Designing a minibinder for a ubiquinol-cytochrome c chaperone domain

The target is a ubiquinol-cytochrome c chaperone domain-containing protein from Pseudomonadota, possibly just one domain of it.

Target sequence: MAAGSRVVFRRKSAEDKFADAFYLRTAEQARLPELFDTCGIPDTLDGRFDALALHAALAIDRLRREPDGGRLAQAFFDAMFRHLDVTLRELGAQDLGVGRRIKIMAEGLHGRSLAYREALAGGPTPLAEVLRRNAYGGRPPVAAAVSRLEAYVGQYAKRLADTPRNDLMK

The site is a helical surface mixing hydrophobic and charged side chains. A 79-residue minibinder meets it mainly through its third helix.

Starting binder: NDDDEFKKKNEKILKELKKDYKKYKKKVKDDDKDLQETLKEIKELMKEFEEAIKNGDKKEAKELEIEILKLLGRVLVLA

Predicted structure:
């Protein structure tokens, strides 16, 4: 790297390697057919983003319980941004420039991340209502689909909580 | 000219970054050591971005903008 560059390139830490692996498992989980058939998330670009954002919120919530949770969450976020940036470029968003893509991704994730975190912490809006608003690509789901997604989220969150840190990426 | 356009464009970008920084900083708890450290890094990088603009260093300015936006994204989503 040229001496005048401000981009700091460093070796992947163990935290970076863990976060990359855990992000890949999280993204795989977010693609389970159950989410799109039984739980009713639309199998569209918007619905796939919503499924990923939901699973990322659950994963970050799990990481925050670790002693180094803040650093792990930041490393997970970086892995997710790298993956989403590739996706946006493949969809033709390369004209926007990387800075605009980063801002779009962060803003799209922010509202969902906040809403899910508050609901998981026992906030005033029920989780089912947060899911109805945030997980269906702006298309109204039937109530049974939301109930199935809520049951799925509860089971997956429990599985994450019960999984030791070193097994999360397995 | 091209240098004037570069400076005008990136001064607008810097203003937007500072606006986002101030808004996002409010969301970070004082005891969140990791995000507070990220906020300090953003502030340092914005100073370097301003200097790169003054020096006409287009490559440095673009690289700093990208890094600042990534760190702002972390703060927005994780705070």
């Amino acid at each position: 790297m040229a001496a005048g560059s401000r981009v700091v390139f460093r070796r992947k830490s163990a935290e970076d390697k863990f976060a990359d692996a855990f992000y890949l498992r999280t993204a795989e989980q977010a693609r389970l057919p159950e989410l799109f058939d039984t739980c009713g998330i639309p199998d569209t670009l918007d619905g796939r983003f919503d499924a990923l954002a939901l699973h990322a919120a659950l994963a970050i919530d799990r990481l925050r319980r670790e002693p180094d949770g803040g650093r792990l969450a930041q490393a997970f976020f970086d892995a997710m941004f790298r993956h989403l940036d590739v996706t946006l470029r493949e969809l033709g968003a390369q004209d926007l420039g990387v800075g605009r893509r980063i801002k779009i991704m962060a803003e799209g994730l922010h509202g969902r991340s906040l809403a899910y975190r508050e609901a998981l912490a026992g906030g005033p809006t029920p989780l089912a209502e947060v899911l109805r608003r945030n997980a269906y690509g702006g298309r109204p789901p039937v109530a049974a689909a939301v109930s199935r997604l809520e049951a799925y989220v509860g089971q997956y969150a429990k599985r994450l909580a019960d999984t030791p840190r070193n097994d999360l990426m397995k | 000219n091209d240098d004037d356009e570069f400076k005008k464009k990136n001064e607008k970008i810097l203003k937007e970054l500072k606006k986002d920084y101030k808004k996002y900083k409010k969301k970070v708890k004082d005891d969140d050591k990791d995000l507070q450290e990220t906020l300090k890094e953003i502030k340092e990088l914005m100073k370097e971005f301003e200097e790169a603009i003054k020096n006409g260093d287009k490559k440095e300015a673009k690289e700093l903008e990208i890094e600042i936006l990534k760190l702002l994204g972390r703060v927005l989503v994780l705070a």

All structures and binding outcomes here are computational estimates, and none has been measured. Each mutant is made from, and compared with, the current lead, meaning the best design so far. Residues belong to the binder unless marked as the target's.

What do E60->D, L64->E and L76->N do to the starting design? Predicted affinity is lower. Positions 60 and 64 lose contact with target R6, including a salt bridge. N76 still meets target H110 but gives up leucine's packing against target A106 and E107. Any of these losses could contribute.

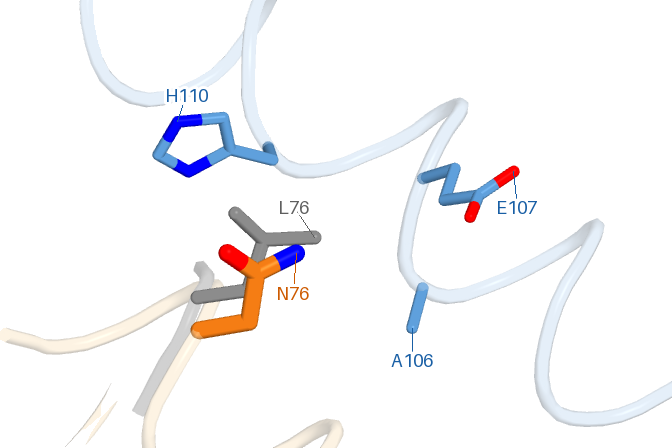
L76->N beside target A106, E107 and H110, with the old side chain gray, the new one orange and target residues blue. Throughout, dashed lines are the polar contacts of just the one model drawn; a bond that most other predictions lack is treated as absent in the text.

How does a mutant with D20->S, E63->M and L78->F fare? It is a far poorer predicted binder. In the current lead, D20 pairs with target K103, E63 touches target V7, and L78 sits against target I60, A73 and Q74. Phenylalanine may be too bulky there, but the mutant cannot be placed reliably.

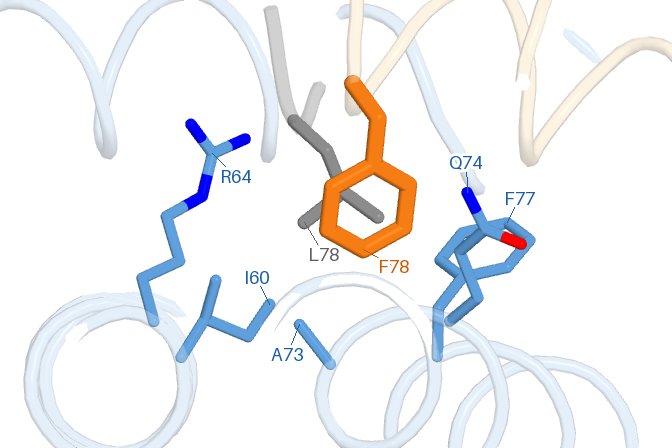
L78->F near target I60, A73 and Q74.

What follows from T38->I, E63->K and V77->L? A large predicted loss, with no dependable model of the complex. Isoleucine cannot make T38's hydrogen bond to target Q74, lysine reverses a charge, and leucine may crowd V77's place against target F77, A106 and L109. Their effects cannot be separated.

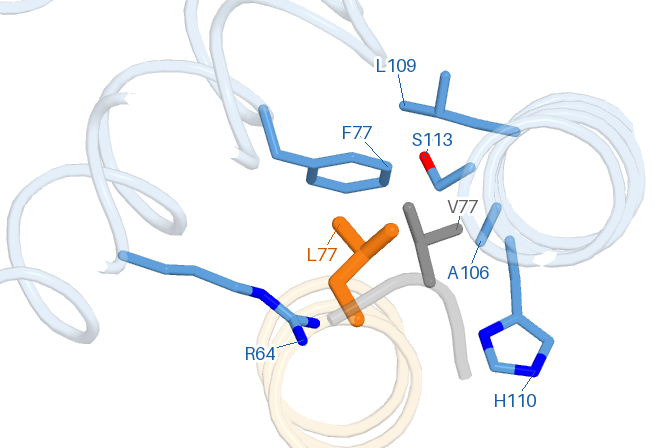
V77->L near target F77, A106 and L109.

What about K29->P, E48->R and L78->N? They are predicted to weaken binding greatly, and the bound arrangement is uncertain. Loop residue K29 has no steady target contact, while E48 forms a salt bridge with target R6. Asparagine at 78 would put a polar group where leucine meets hydrophobic target I60 and A73.

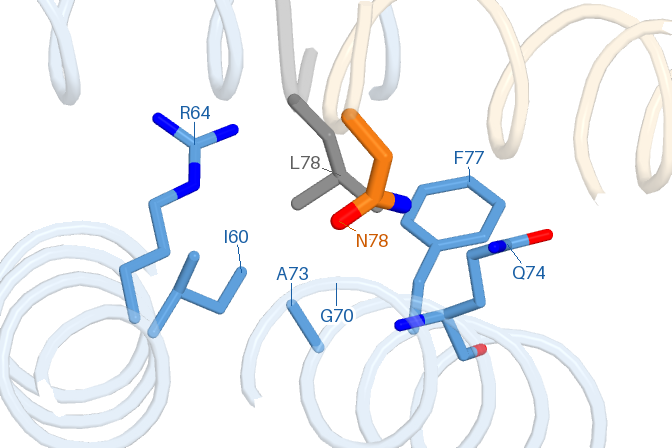
L78->N near target I60, R64 and A73.

What does G73->I do alone? Predicted affinity is much lower. G73, in the third helix, only grazes target F77 and A106. No reliable complex emerges for the mutant, but glycine's lack of a side chain probably lets the helix approach closely.

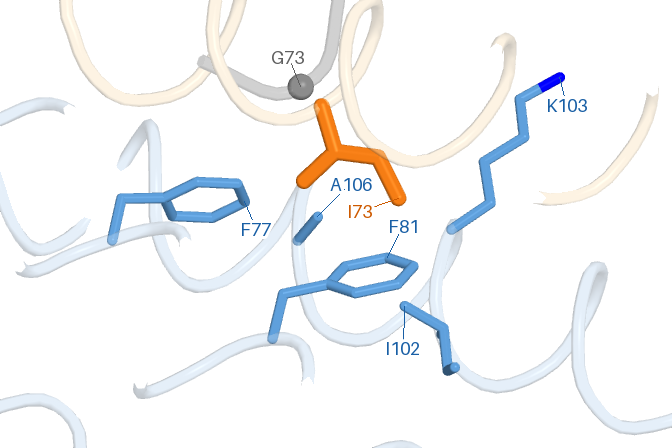
G73->I near target F77, F81 and A106.

How does the neighboring R74->F compare? It brings a large predicted loss. R74 hydrogen-bonds to target Q74, lies against target F77 and forms a salt bridge with target D78. Phenylalanine retains packing but loses both polar links, and the binder shifts. Packing alone appears insufficient here.

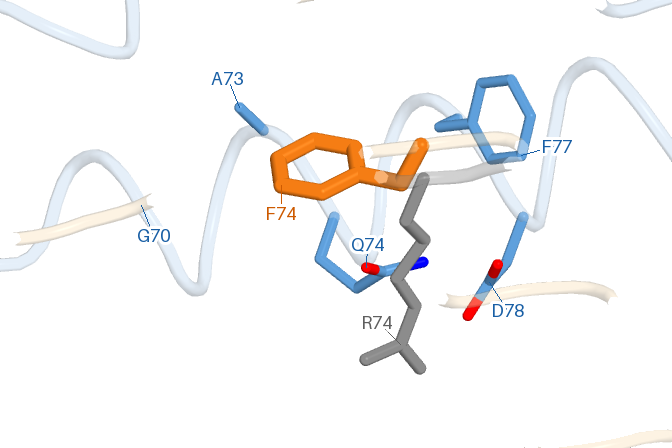
R74->F near target Q74, F77 and D78.

What happens with D20->Y, E63->M and E67->D? Predicted affinity is about unchanged, so the starting design remains the current lead. Y20 trades the salt bridge to target K103 for packing against target V98, G99 and I102, while I66 and L69 lose contacts there, perhaps offsetting it. M63 still touches target V7, and position 67 makes no steady contact either way.

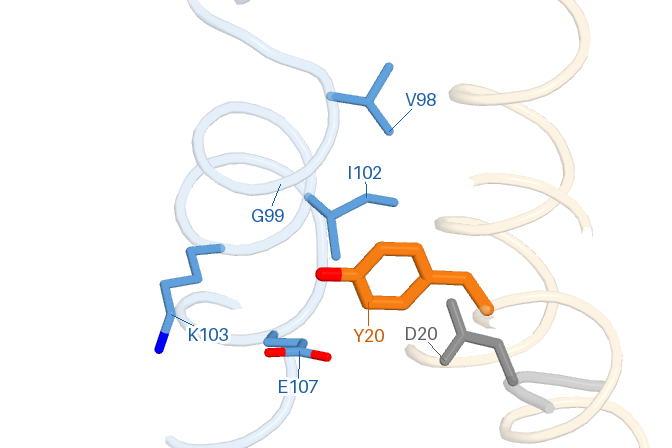
D20->Y near target V98, G99, I102 and K103.

What does E48->R do by itself? It is an equally good predicted binder, roughly, and is not kept. This second-helix position loses its salt bridge to target R6, which therefore seems dispensable. The earlier loss involving E48->R more likely stems from K29->P, L78->N or the combination.

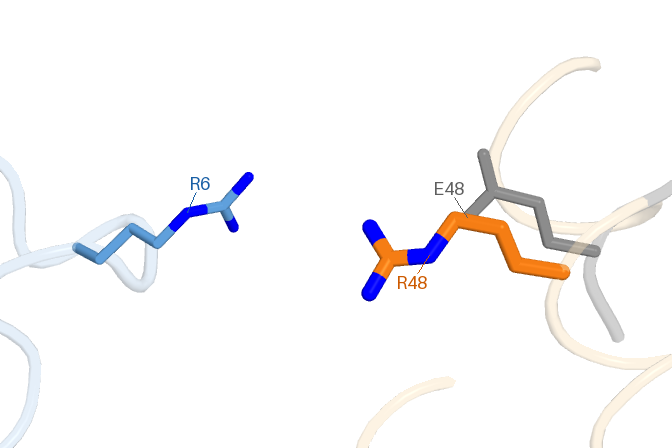
E48->R beside target R6.

How does K70->I fare? Predicted affinity is higher, and this mutant becomes the current lead. Lysine only brushes target F77 and I102, whereas isoleucine rests against target F81. Covering that aromatic ring from the third helix plausibly outweighs the hydrogen bonds that D34 and T38 lose to target Q74.

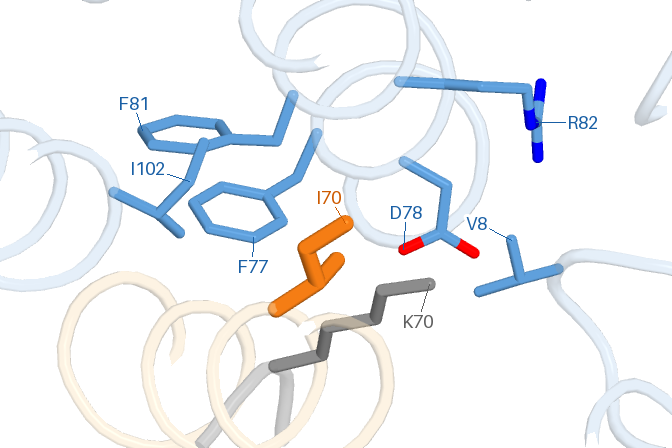
K70->I near target F77, F81 and I102.

With I70 in place, what does I66->R do? It is predicted to strengthen binding and is carried forward. Arginine keeps the contact with target V98, reaches target I102 and adds a salt bridge to target D85. These additions apparently outweigh its closeness to positively charged target R89.

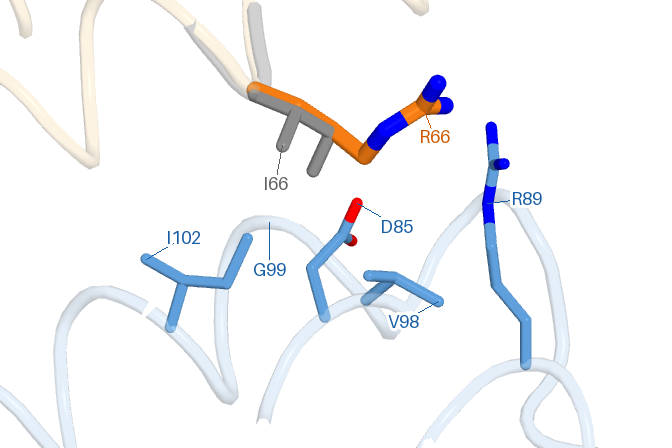
I66->R near target D85, R89 and V98.

What comes of L69->F? Predicted affinity hardly moves, and the current lead stays. Leucine touches target G99 and K103, and the larger ring adds target I102. Elsewhere, E16 gains a salt bridge to target K103 while contacts with target R6 and Q74 are lost, so the changes may cancel.

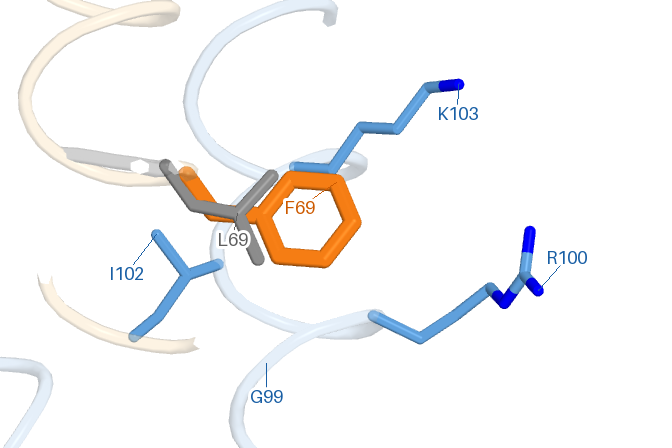
L69->F near target G99, I102 and K103.

What if L69->F comes with D4->E and the reversal R66->I? The result is a predicted gain, and all three enter the current lead. F69 again reaches target I102, and E16 in the first helix now pairs with both target R100 and K103. I66 keeps target V98 but gives up target D85, while position 4 has no steady contact. Since R66 helped earlier and F69 alone was neutral, the contacts do not fully explain this gain.

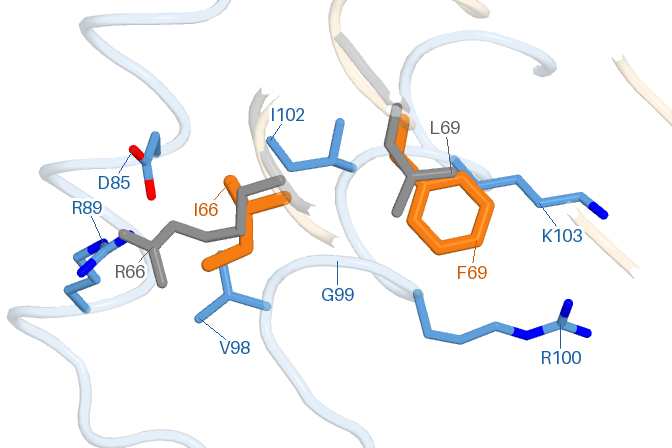
R66->I and L69->F near target D85, V98, I102 and K103.

How does this current lead respond to I70->R? Predicted affinity falls sharply. Arginine still lies against target F81, so the contacts offer little explanation. Isoleucine has now outperformed both lysine and arginine, suggesting that positive charge is costly in this hydrophobic spot.

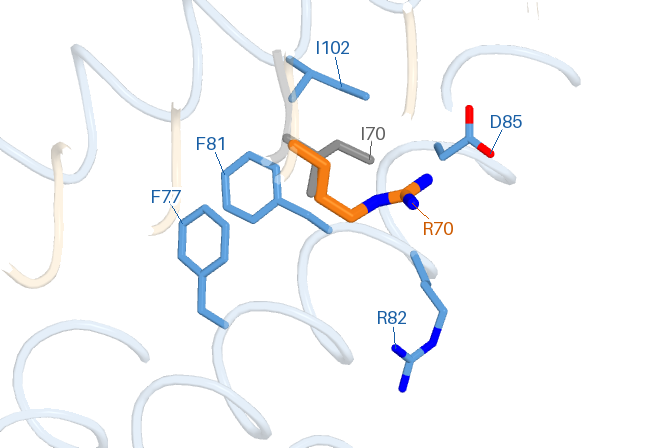
I70->R near target F81, R82 and D85.

What is the effect of R74->L? The mutant is a much poorer predicted binder, with no trustworthy placement on the target. Like phenylalanine, leucine cannot form the salt bridge to target D78, which supports the inference that this position needs arginine's polar end.

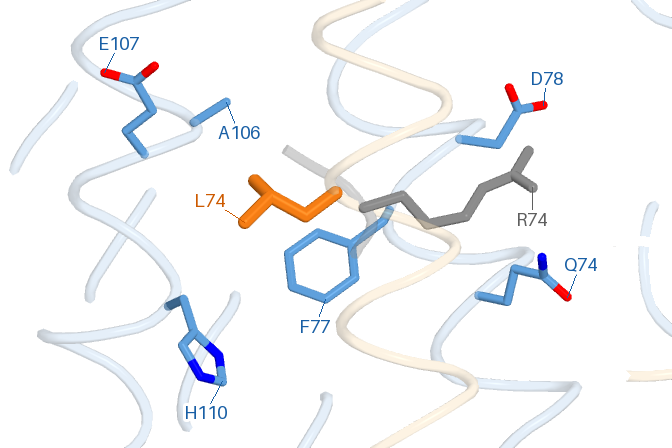
R74->L near target Q74, F77 and D78.

What do I66->Q, G73->L and L78->I do together? They are predicted to weaken binding severely. Q66 swaps packing against target V98 for a hydrogen bond to target D85, L73 meets target F81, and position 78 loses its backbone hydrogen bond to target R64. The binder shifts, losing salt bridges to target R89 and R100. Bulk at 73 is a plausible cause, given G73->I, but is not isolated here.

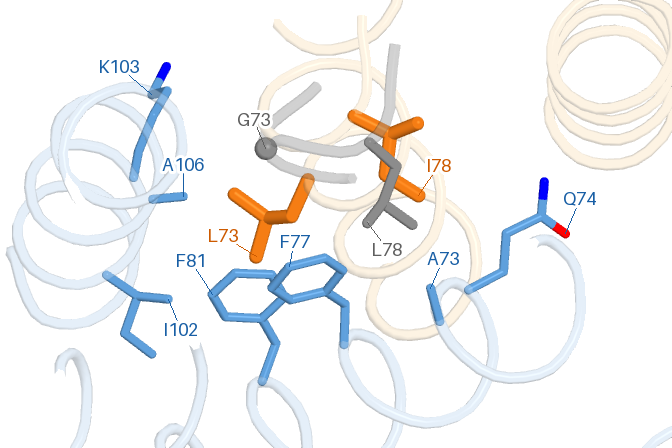
L78->I and G73->L near target Q74, F77 and F81.

And L78->I with E16->D and D34->L? Predicted affinity is far lower. The shorter D16 loses the salt bridges to target R100 and K103, L34 settles against target R71, and the binder moves. I78 keeps leucine's contacts with target R64, A73 and Q74. The lost bridges may matter, though any of the three mutations could be responsible.

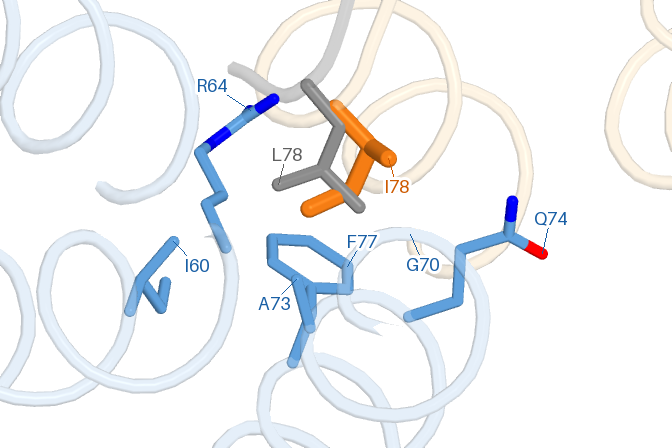
L78->I near target R64, A73 and Q74.

How do D34->Q, E65->M and V77->F fare? They give a large predicted loss and no well-defined complex. D34 and E65 only skim the target, whereas V77 nestles against target F77, L109 and H110. Crowding at 77 would fit both this mutant and the one carrying V77->L, although each has other mutations.

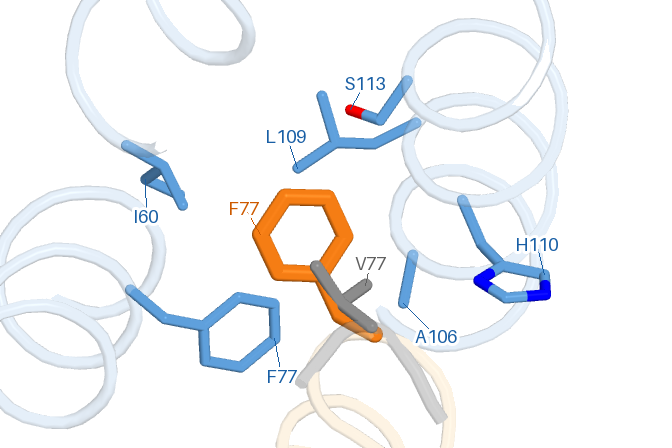
V77->F near target F77, L109 and H110.

The best design overall carries D4->E, L69->F and K70->I, with position 66 back at isoleucine. It is a far better predicted binder than the start, and its interface is modelled with confidence.

Final binder: NDDEEFKKKNEKILKELKKDYKKYKKKVKDDDKDLQETLKEIKELMKEFEEAIKNGDKKEAKELEIEIFILLGRVLVLA

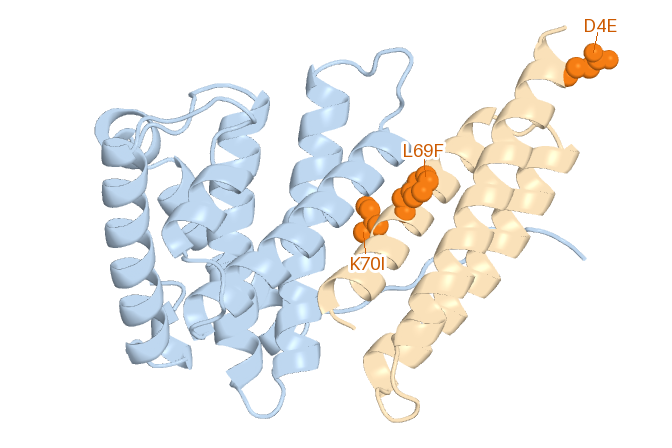
The final complex, with the target pale blue, the binder pale orange and side chains that differ from the start as orange spheres.

For this target, the predictions favor a closely fitting third helix with a hydrophobic face: I70 against target F81, V77 against target F77 and L109, and L76 and L78 alongside. Single mutations most clearly support isoleucine at 70, glycine at 73 and arginine at 74, paired with target D78. Position 66 can be isoleucine or arginine depending on context, and F69 is favored only in combination.

Around that face, the best model pairs acidic E16, D20 and E63 with the basic target residues R100, K103 and R89. The predictions argue against positive charge at 70, bulk at 73 and hydrophobic replacements at 74. More tentatively, because the mutations came in groups, they disfavor shortening E16, enlarging V77 or replacing L76 or L78.